User: The target is a bacterial plasmid stabilization protein, possibly just one domain of it, and the binder is a nanobody.

Target sequence: MRLVITEKAEKDLAGLDRRTSQRIRDAFDVMITNVNMVDLKKLKGTRDRWRLRVGDYRVLLQIVGDEATVYALRVKHRKEAYK

Starting nanobody: QVQLVESGGGLVQAGGSLRLSCAASGRTSSIRIVGWFRQAPGKEREIVGAIHWDSGRTYYADSVRGRVTISRDYAQNTVYLQMNSLKPEDTAVYYCAAAGVVIYPLEYIDSDFDYWGQGTQVTVSS

A model of the two together, with the target as the first chain:
């Protein structure tokens, strides 16, 4: 699995305090090593959109193809998630 | 355009230490990750380690884990590779490479990086 962090997601992470952003980046390391160890759910009504839950935050993901290339599109607080 | 220049290579005794530098110039604000690769004579180029520019997170290949440290200097646009406990098998040309996106892979490969330096020779004598 390869996770690519988009510029928008990097900006979202830069806006968080260091400990919060570190916890999310730690979850990225866990996800690429063992996807079953993270809290991941497919978003209903979409072909390829998923969300990763890390505490009070949600990472919007897009999974592309069988190669397991994943794009982190946005990082939002649960109160702001889903648009 | 990003330009990368490695320096600090040379001859060192086994058990010794060496610090390589990778100085970046040009559109350095686009850099998100810097990697160090090496190529020994007759072998394919392989990852040594990488650093995420903004967060400072690092990756190290198993072959060098515990013996190398990658760090960065924001003000100088420079990345360092500190190598300790050097062995003759560490003899190689060392390259730095950079990319404009942060990637979390199981292992970094050449195609992950867009910009490459010319390399610096490290020779470890027994």
């Amino acid at each position: 699995m390869r996770l690519v962090i988009t510029e928008k997601a990097e900006k979202d992470l830069a806006g968080l305090d260091r400990r919060t952003s570190q916890r999310i980046r730690d979850a990225f390391d866990v996800m690429i090593t063992n996807v079953n160890m993270v809290d991941l759910k497919k978003l209903k009504g979409t072909r390829d959109r998923w969300r990763l839950r890390v505490g009070d935050y949600r990472v919007l993901l897009q999974i592309v193809g069988d190669e397991a290339t994943v794009y982190a599109l946005r990082v939002k607080h649960r109160k702001e998630a889903y648009k | 355009q990003v330009q990368l220049v490695e320096s600090g290579g040379g001859l060192v005794q086994a058990g010794g230490s060496l610090r390589l530098s990778c100085a970046a110039s040009g559109r350095t604000s686009s850099i998100r990750i810097v990697g160090w690769f090496r190529q020994a004579p007759g072998k394919e180029r392989e990852i040594v380690g990488a650093i995420h520019w903004d967060s400072g997170r690092t990756y190290y290949a198993d072959s060098v884990r515990g013996r190398v440290t990658i760090s960065r200097d924001y003000a100088q646009n420079t990345v360092y590779l500190q190598m300790n406990s050097l062995k003759p098998e560490d003899t190689a040309v060392y390259y730095c490479a950079a990319a404009g996106v942060v990637i979390y892979p199981l292992e970094y490969i050449d195609s992950d990086f867009d910009y490459w330096g010319q390399g610096t020779q490290v020779t470890v004598s027994s």

Where do they meet?

Expert: At a strand near the target's N-terminus and the neighbouring helices. The nanobody's CDR3 loop pairs backbones with target Leu3 and Ile5, while CDR2 faces target Arg25, Asp26 and Asp29. Numbering is sequential along each chain, not an antibody scheme. All structures and binding changes here are predictions, not measurements.

User: Do the nanobody edits p.Arg32His, p.Ile103Val and p.Tyr104Ile leave binding intact?

Expert: No, predicted binding is severely impaired. The edits remove Arg32's salt bridge to target Glu7 and the Tyr104 ring that lies against target Leu3, Ile5, Phe28, Asp29 and Ile32. Ile103 is only marginally in contact beforehand. No reliable pose emerges, and the blame cannot be divided.

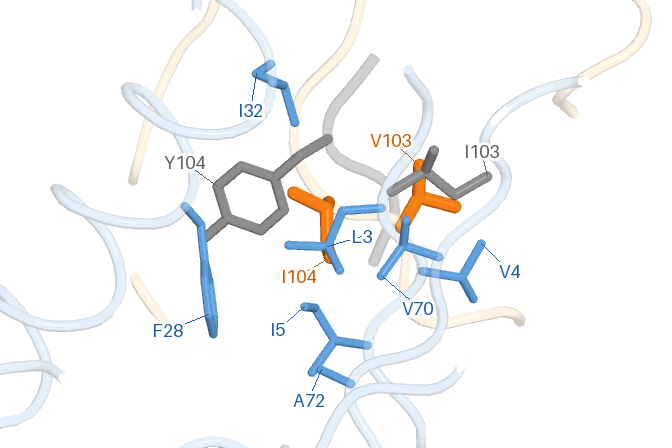
p.Tyr104Ile and p.Ile103Val overlaid on the earlier pose near target Leu3, Ile5 and Phe28, with old side chains gray, new ones orange and target residues blue. In every panel, a dashed line is a polar contact in that particular model; a bond that most other predictions lack is treated as absent in the text.

User: Comment on whether p.Arg32Trp with p.Arg57Tyr favours or disfavours binding.

Expert: The pair strongly disfavours predicted binding. Neutral aromatics cannot replace the salt bridges from Arg32 to target Glu7 and from Arg57 to target Asp26 and Asp29. That may be why the variant has no dependable placement.

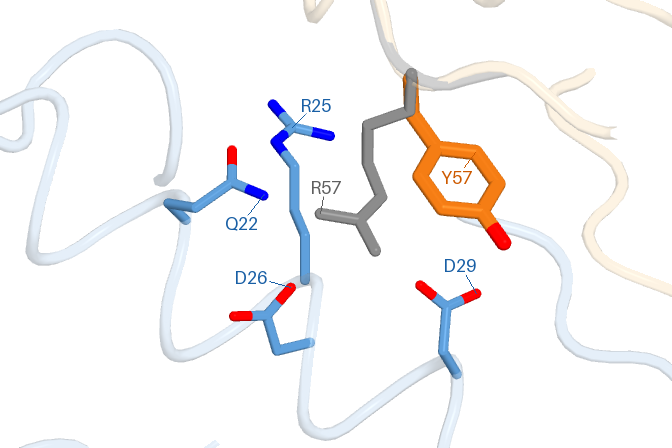
p.Arg57Tyr overlaid on the earlier pose near target Arg25, Asp26 and Asp29.

User: I'm thinking about p.Val102Tyr with p.Asp112Glu. Worth it?

Expert: Probably not; binding is predicted to fall steeply, leaving the pose uncertain. Val102 sits against target Ile5 and Glu10, where tyrosine may be too large. Glu112 keeps the charge that pairs with target Arg2, but its extra length could also matter.

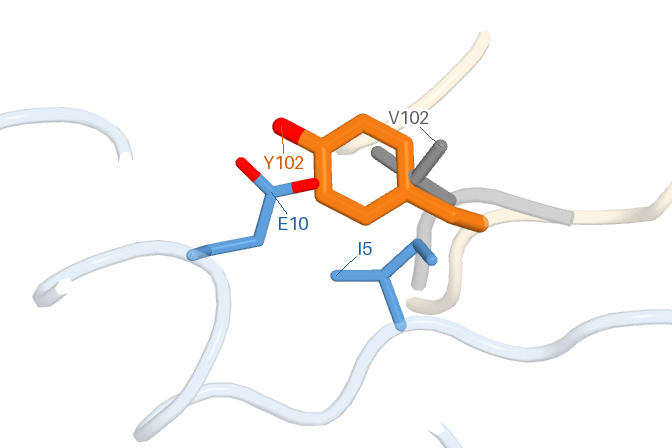
p.Val102Tyr overlaid on the earlier pose beside target Ile5 and Glu10.

User: Do p.Ser55His, p.Val101Ile and p.Val102Leu reduce affinity?

Expert: Yes, predicted affinity decreases. His55 and Leu102 keep their predecessors' contacts, but Ile101 loses valine's packing against target Val4. Extra bulk may fit poorly along this strand, even though nanobody Arg32 gains a salt bridge to target Glu10.

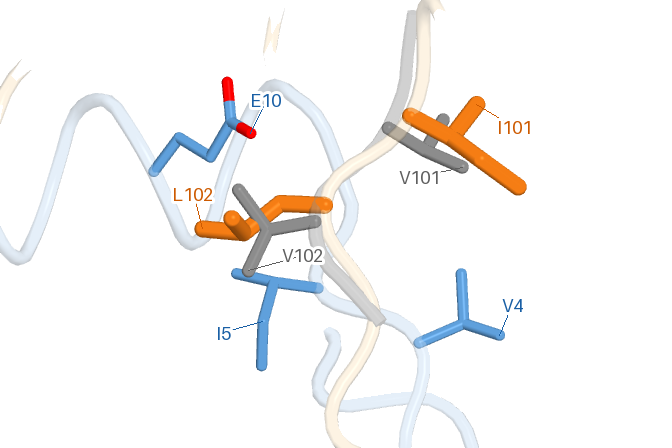
p.Val102Leu and p.Val101Ile beside target Val4, Ile5 and Glu10.

User: Give a verdict on p.Val102His: tighter, looser or the same?

Expert: Looser, by prediction. Histidine keeps valine's contacts and adds a hydrogen bond to target Glu10, but nanobody Ser55 and Arg57 no longer rest on target Arg25. The ring may cost more in fit than its bond repays. The starting design remains the running best.

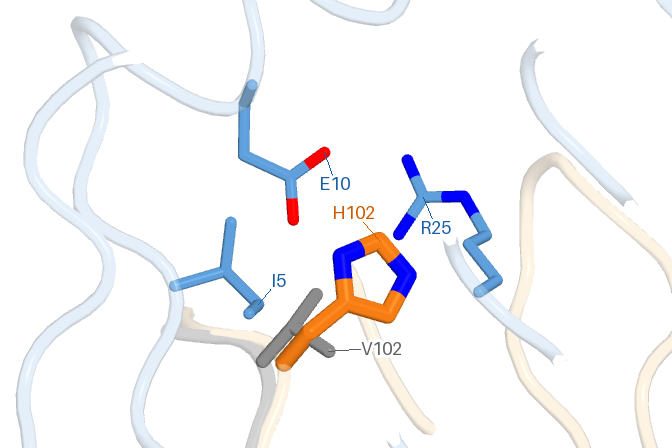
p.Val102His with target Ile5, Glu10 and Arg25.

User: Relative to the running best, would p.Arg32Asn, p.Ile103Glu and p.Asp112Asn raise or lower binding?

Expert: Lower it sharply, the prediction says, with no trustworthy pose. The asparagines give up salt bridges to target Glu7 and Arg2, while Glu103 brings charge near hydrophobic target Leu3 and Val4. Any of these could contribute.

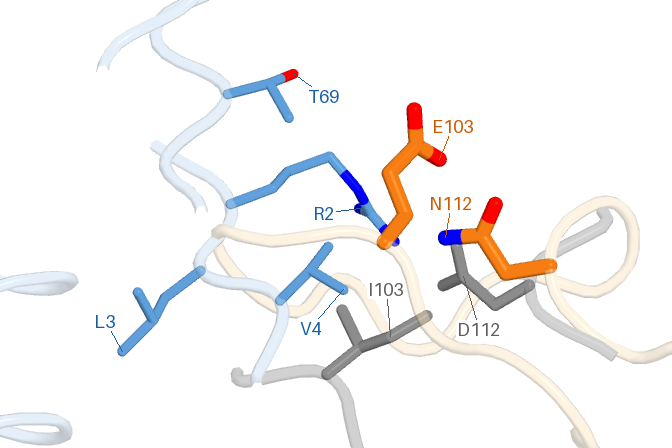
p.Ile103Glu and p.Asp112Asn overlaid on the earlier pose near target Arg2, Leu3 and Val4.

User: Does p.Arg57Tyr with p.Leu106Trp leave binding intact?

Expert: No, predicted binding suffers badly and the complex cannot be placed with confidence. Tryptophan adds bulk where leucine meets target Ile32, and Arg57's salt bridges are again removed. That recurring loss makes Arg57 look important, though it is never edited alone.

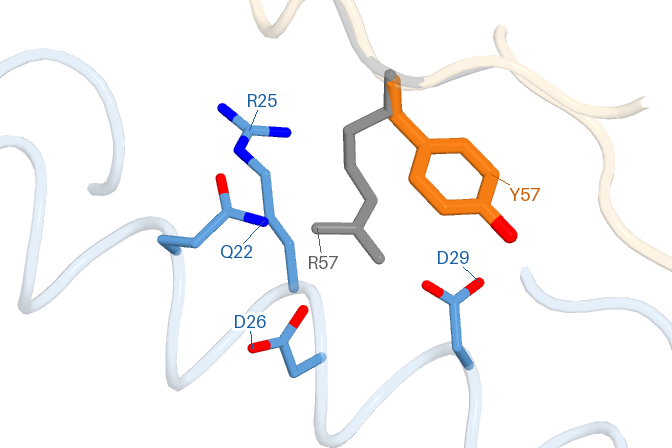
p.Arg57Tyr overlaid on the earlier pose, facing target Gln22, Arg25, Asp26 and Asp29.

User: Does p.Val102Ser with p.Pro105Ala favour or disfavour binding?

Expert: It favours predicted binding, and this variant becomes the running best. Ser102 keeps the backbone pairing with target Ile5 and adds hydrogen bonds to target Glu10 and Arg25. Ala105 touches target Arg2, as proline does. Serine may supply polarity without histidine's bulk, but the edits share the credit.

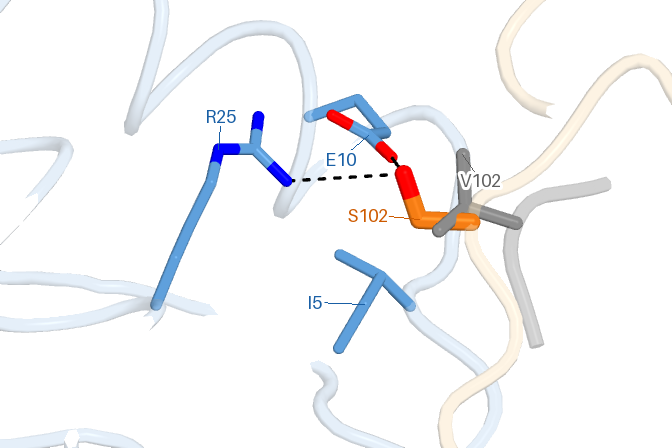
p.Val102Ser with target Ile5, Glu10 and Arg25.

User: Is p.Ile103Tyr with p.Tyr108Gln worth making?

Expert: Probably not; a large drop in binding is predicted. Tyr103 presses on target Arg2 and Val4, which isoleucine only grazes, while position 108 has no stable target contact either way. Nanobody Ser102 loses some hydrogen bonding and Leu106 leaves target Ile32, suggesting a disturbed loop.

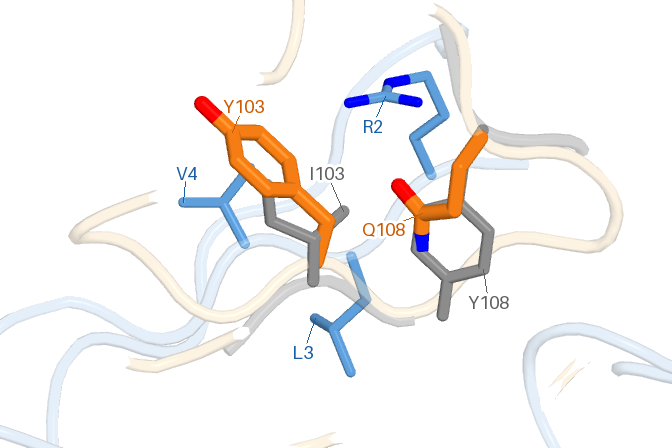
p.Ile103Tyr and p.Tyr108Gln with target Arg2, Leu3 and Val4.

User: Do p.Val101Thr, p.Tyr104Leu and p.Ile109Val reduce affinity?

Expert: No, predicted affinity is about steady. Leu104 keeps the backbone bond to target Leu3 and most of tyrosine's packing, missing target Ile5, so a ring seems dispensable here. Thr101 and Val109 make little or no contact. The edits are not carried forward.

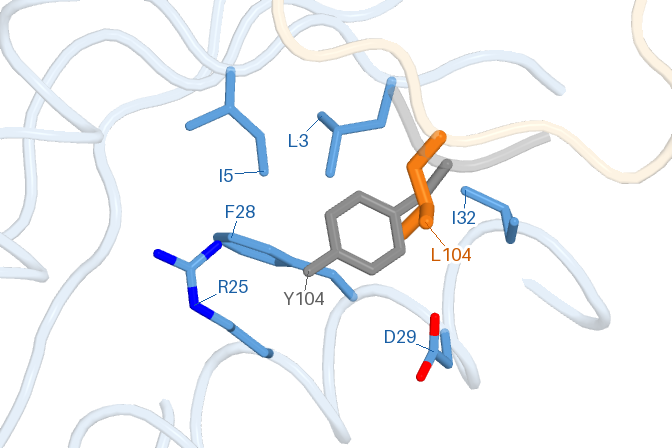
p.Tyr104Leu among target Leu3, Ile5, Phe28, Asp29 and Ile32.

User: Your verdict on p.Ala105Trp: tighter, looser or the same?

Expert: Much looser, as modelled. Tryptophan reaches target Met1 as well as Arg2, but nanobody Glu107 loses its backbone hydrogen bond to that arginine, and Ser102's bonding thins. The large ring probably forces the loop to shift.

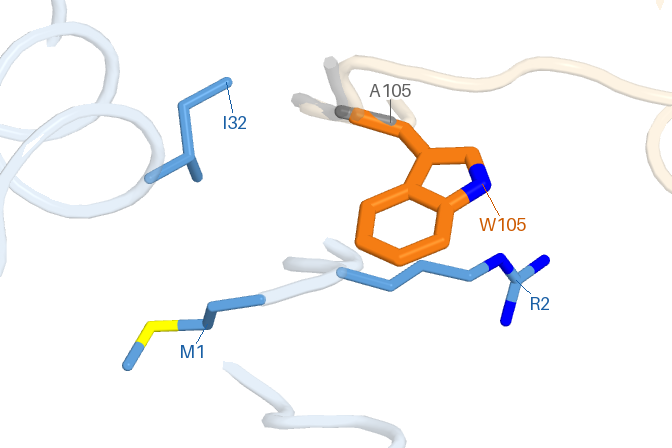
p.Ala105Trp near target Met1, Arg2 and Ile32.

User: Would p.Glu107Asp raise or lower binding relative to the running best?

Expert: Neither; predicted binding is essentially unchanged, and the edit is not kept. Either residue hydrogen-bonds to target Arg2 through its backbone, which may explain why side-chain length matters little.

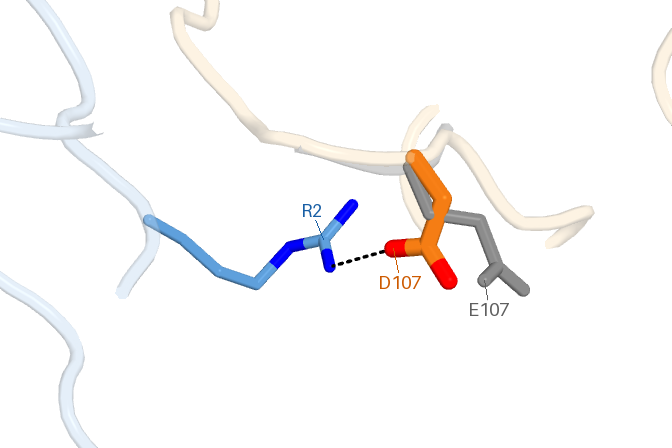
p.Glu107Asp beside target Arg2.

User: Does p.Leu106Gln leave binding intact?

Expert: Yes, and it is predicted to improve it, giving a new running best. Leucine packs against target Ile32, whereas glutamine only brushes target Ile32 and Thr33. Nanobody Val101 regains contact with target Val4, but Ser102 loses its backbone bond to target Glu10 and its bond to Arg25. The contacts do not clearly explain the gain.

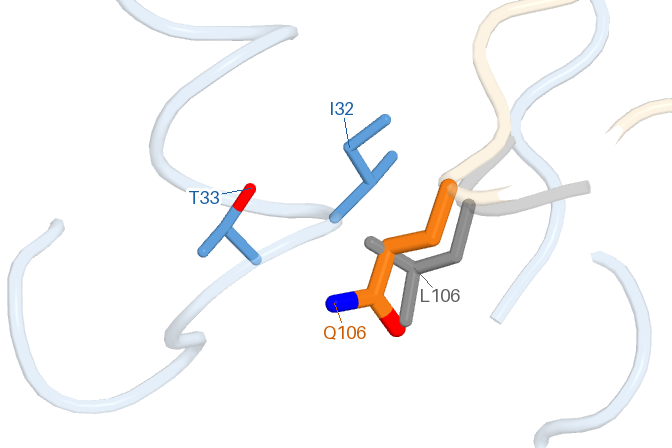
p.Leu106Gln near target Ile32 and Thr33.

User: Comment on whether p.Ser29Asp with p.Ser55Asp favours or disfavours binding.

Expert: The pair favours predicted binding and joins the running best. Position 29 stays off the target. Asp55, like serine, skims target Arg25 and now also Gln22, while nanobody Asp54 gains a salt bridge to Arg25. More negative charge near that arginine plausibly helps, though neither edit is isolated.

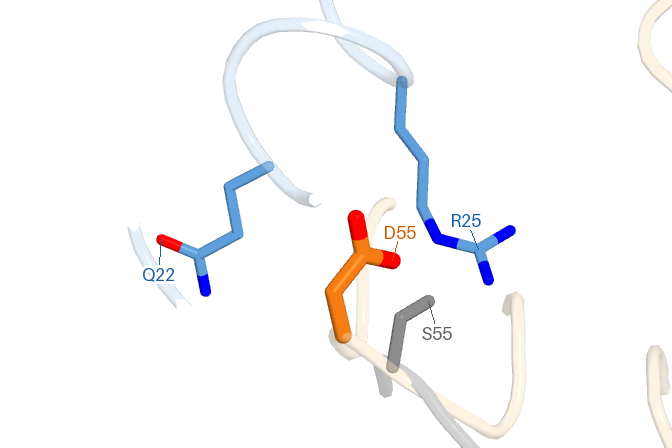
p.Ser55Asp near target Gln22 and Arg25.

User: What about p.Glu107Asp on this running best? Worth it?

Expert: Not for binding; no real change is expected. The backbone bond to target Arg2 again persists, and the running best keeps Glu107.

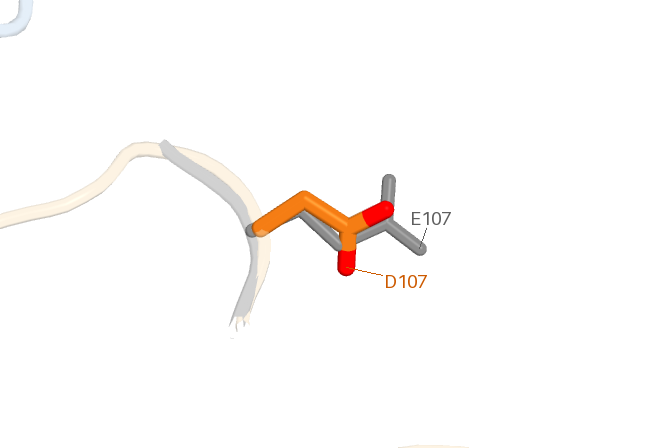
p.Glu107Asp, with no target residue near enough to be drawn.

User: Do p.Ile33Met, p.Ala105Thr and p.Glu107Asp reduce affinity?

Expert: No, predicted affinity increases, and all three are carried forward. Where alanine makes only glancing contact, Thr105 packs against target Arg2 and hydrogen-bonds to the backbone of target Met1. Asp107 keeps its backbone bond and is neutral alone, so threonine is the likeliest contributor. Met33 stays off the target, but could act indirectly.

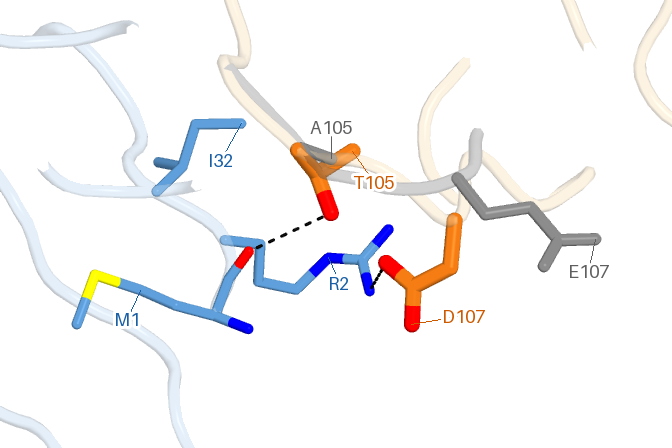
p.Ala105Thr and p.Glu107Asp near target Met1, Arg2 and Ile32.

User: Give a verdict on p.Thr105Asp with p.Asp107Glu: tighter, looser or the same?

Expert: Far looser in the prediction, with no reliable pose. Position 107 has tolerated either acid, so suspicion falls on Asp105. It replaces the hydroxyl that can donate a hydrogen bond to target Met1's backbone with a charged group that cannot.

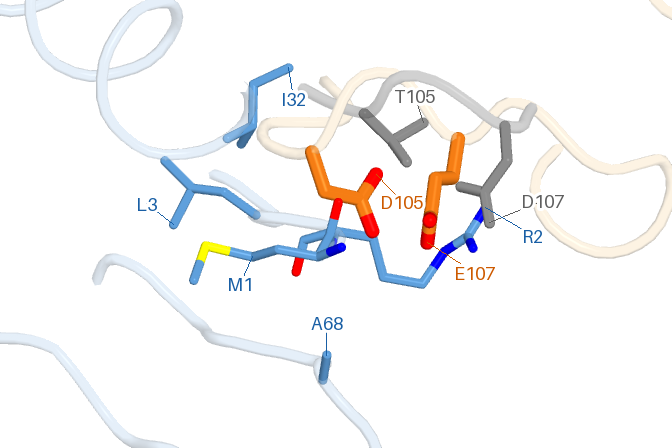
p.Thr105Asp and p.Asp107Glu overlaid on the earlier pose near target Met1, Arg2 and Leu3.

User: Which design is best overall?

Expert: The one carrying p.Ser29Asp, p.Ile33Met, p.Ser55Asp, p.Val102Ser, p.Pro105Thr, p.Leu106Gln and p.Glu107Asp. It is predicted to bind far better than the start, with a confidently modelled interface.

Its sequence: QVQLVESGGGLVQAGGSLRLSCAASGRTDSIRMVGWFRQAPGKEREIVGAIHWDDGRTYYADSVRGRVTISRDYAQNTVYLQMNSLKPEDTAVYYCAAAGVSIYTQDYIDSDFDYWGQGTQVTVSS

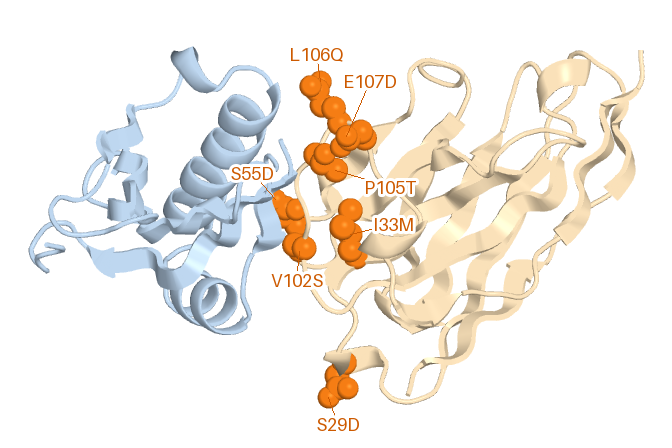
The whole final complex, with the target pale blue, the nanobody pale orange and side chains that differ from the start as orange spheres.

User: What does this target want from a binder?

Expert: The predictions favour a CDR3 that pairs backbones with target Leu3 and Ile5. On the nanobody, position 104 suits tyrosine, or apparently leucine, against the hydrophobic patch of target Leu3, Phe28 and Ile32. Small hydroxyl side chains fit on either side: Ser102 towards target Glu10, and Thr105 towards target Met1's backbone. Glutamine does better than leucine at 106, and either acid serves at 107.

Around that core, the predictions favour complementary charges: nanobody Arg57 against target Asp26 and Asp29, acidic residues at 54 and 55 near target Arg25, and Asp112 against target Arg2. Nanobody Arg32, beside target Glu10, also looks worth keeping. Support for these charges comes from contacts and combined edits.

They disfavour bulk at nanobody positions 102 and 105, probably also an acid at 105, tyrosine or glutamate at 103, and removal of the salt bridges. An added contact seems to help only if the loop still fits along the target's strand.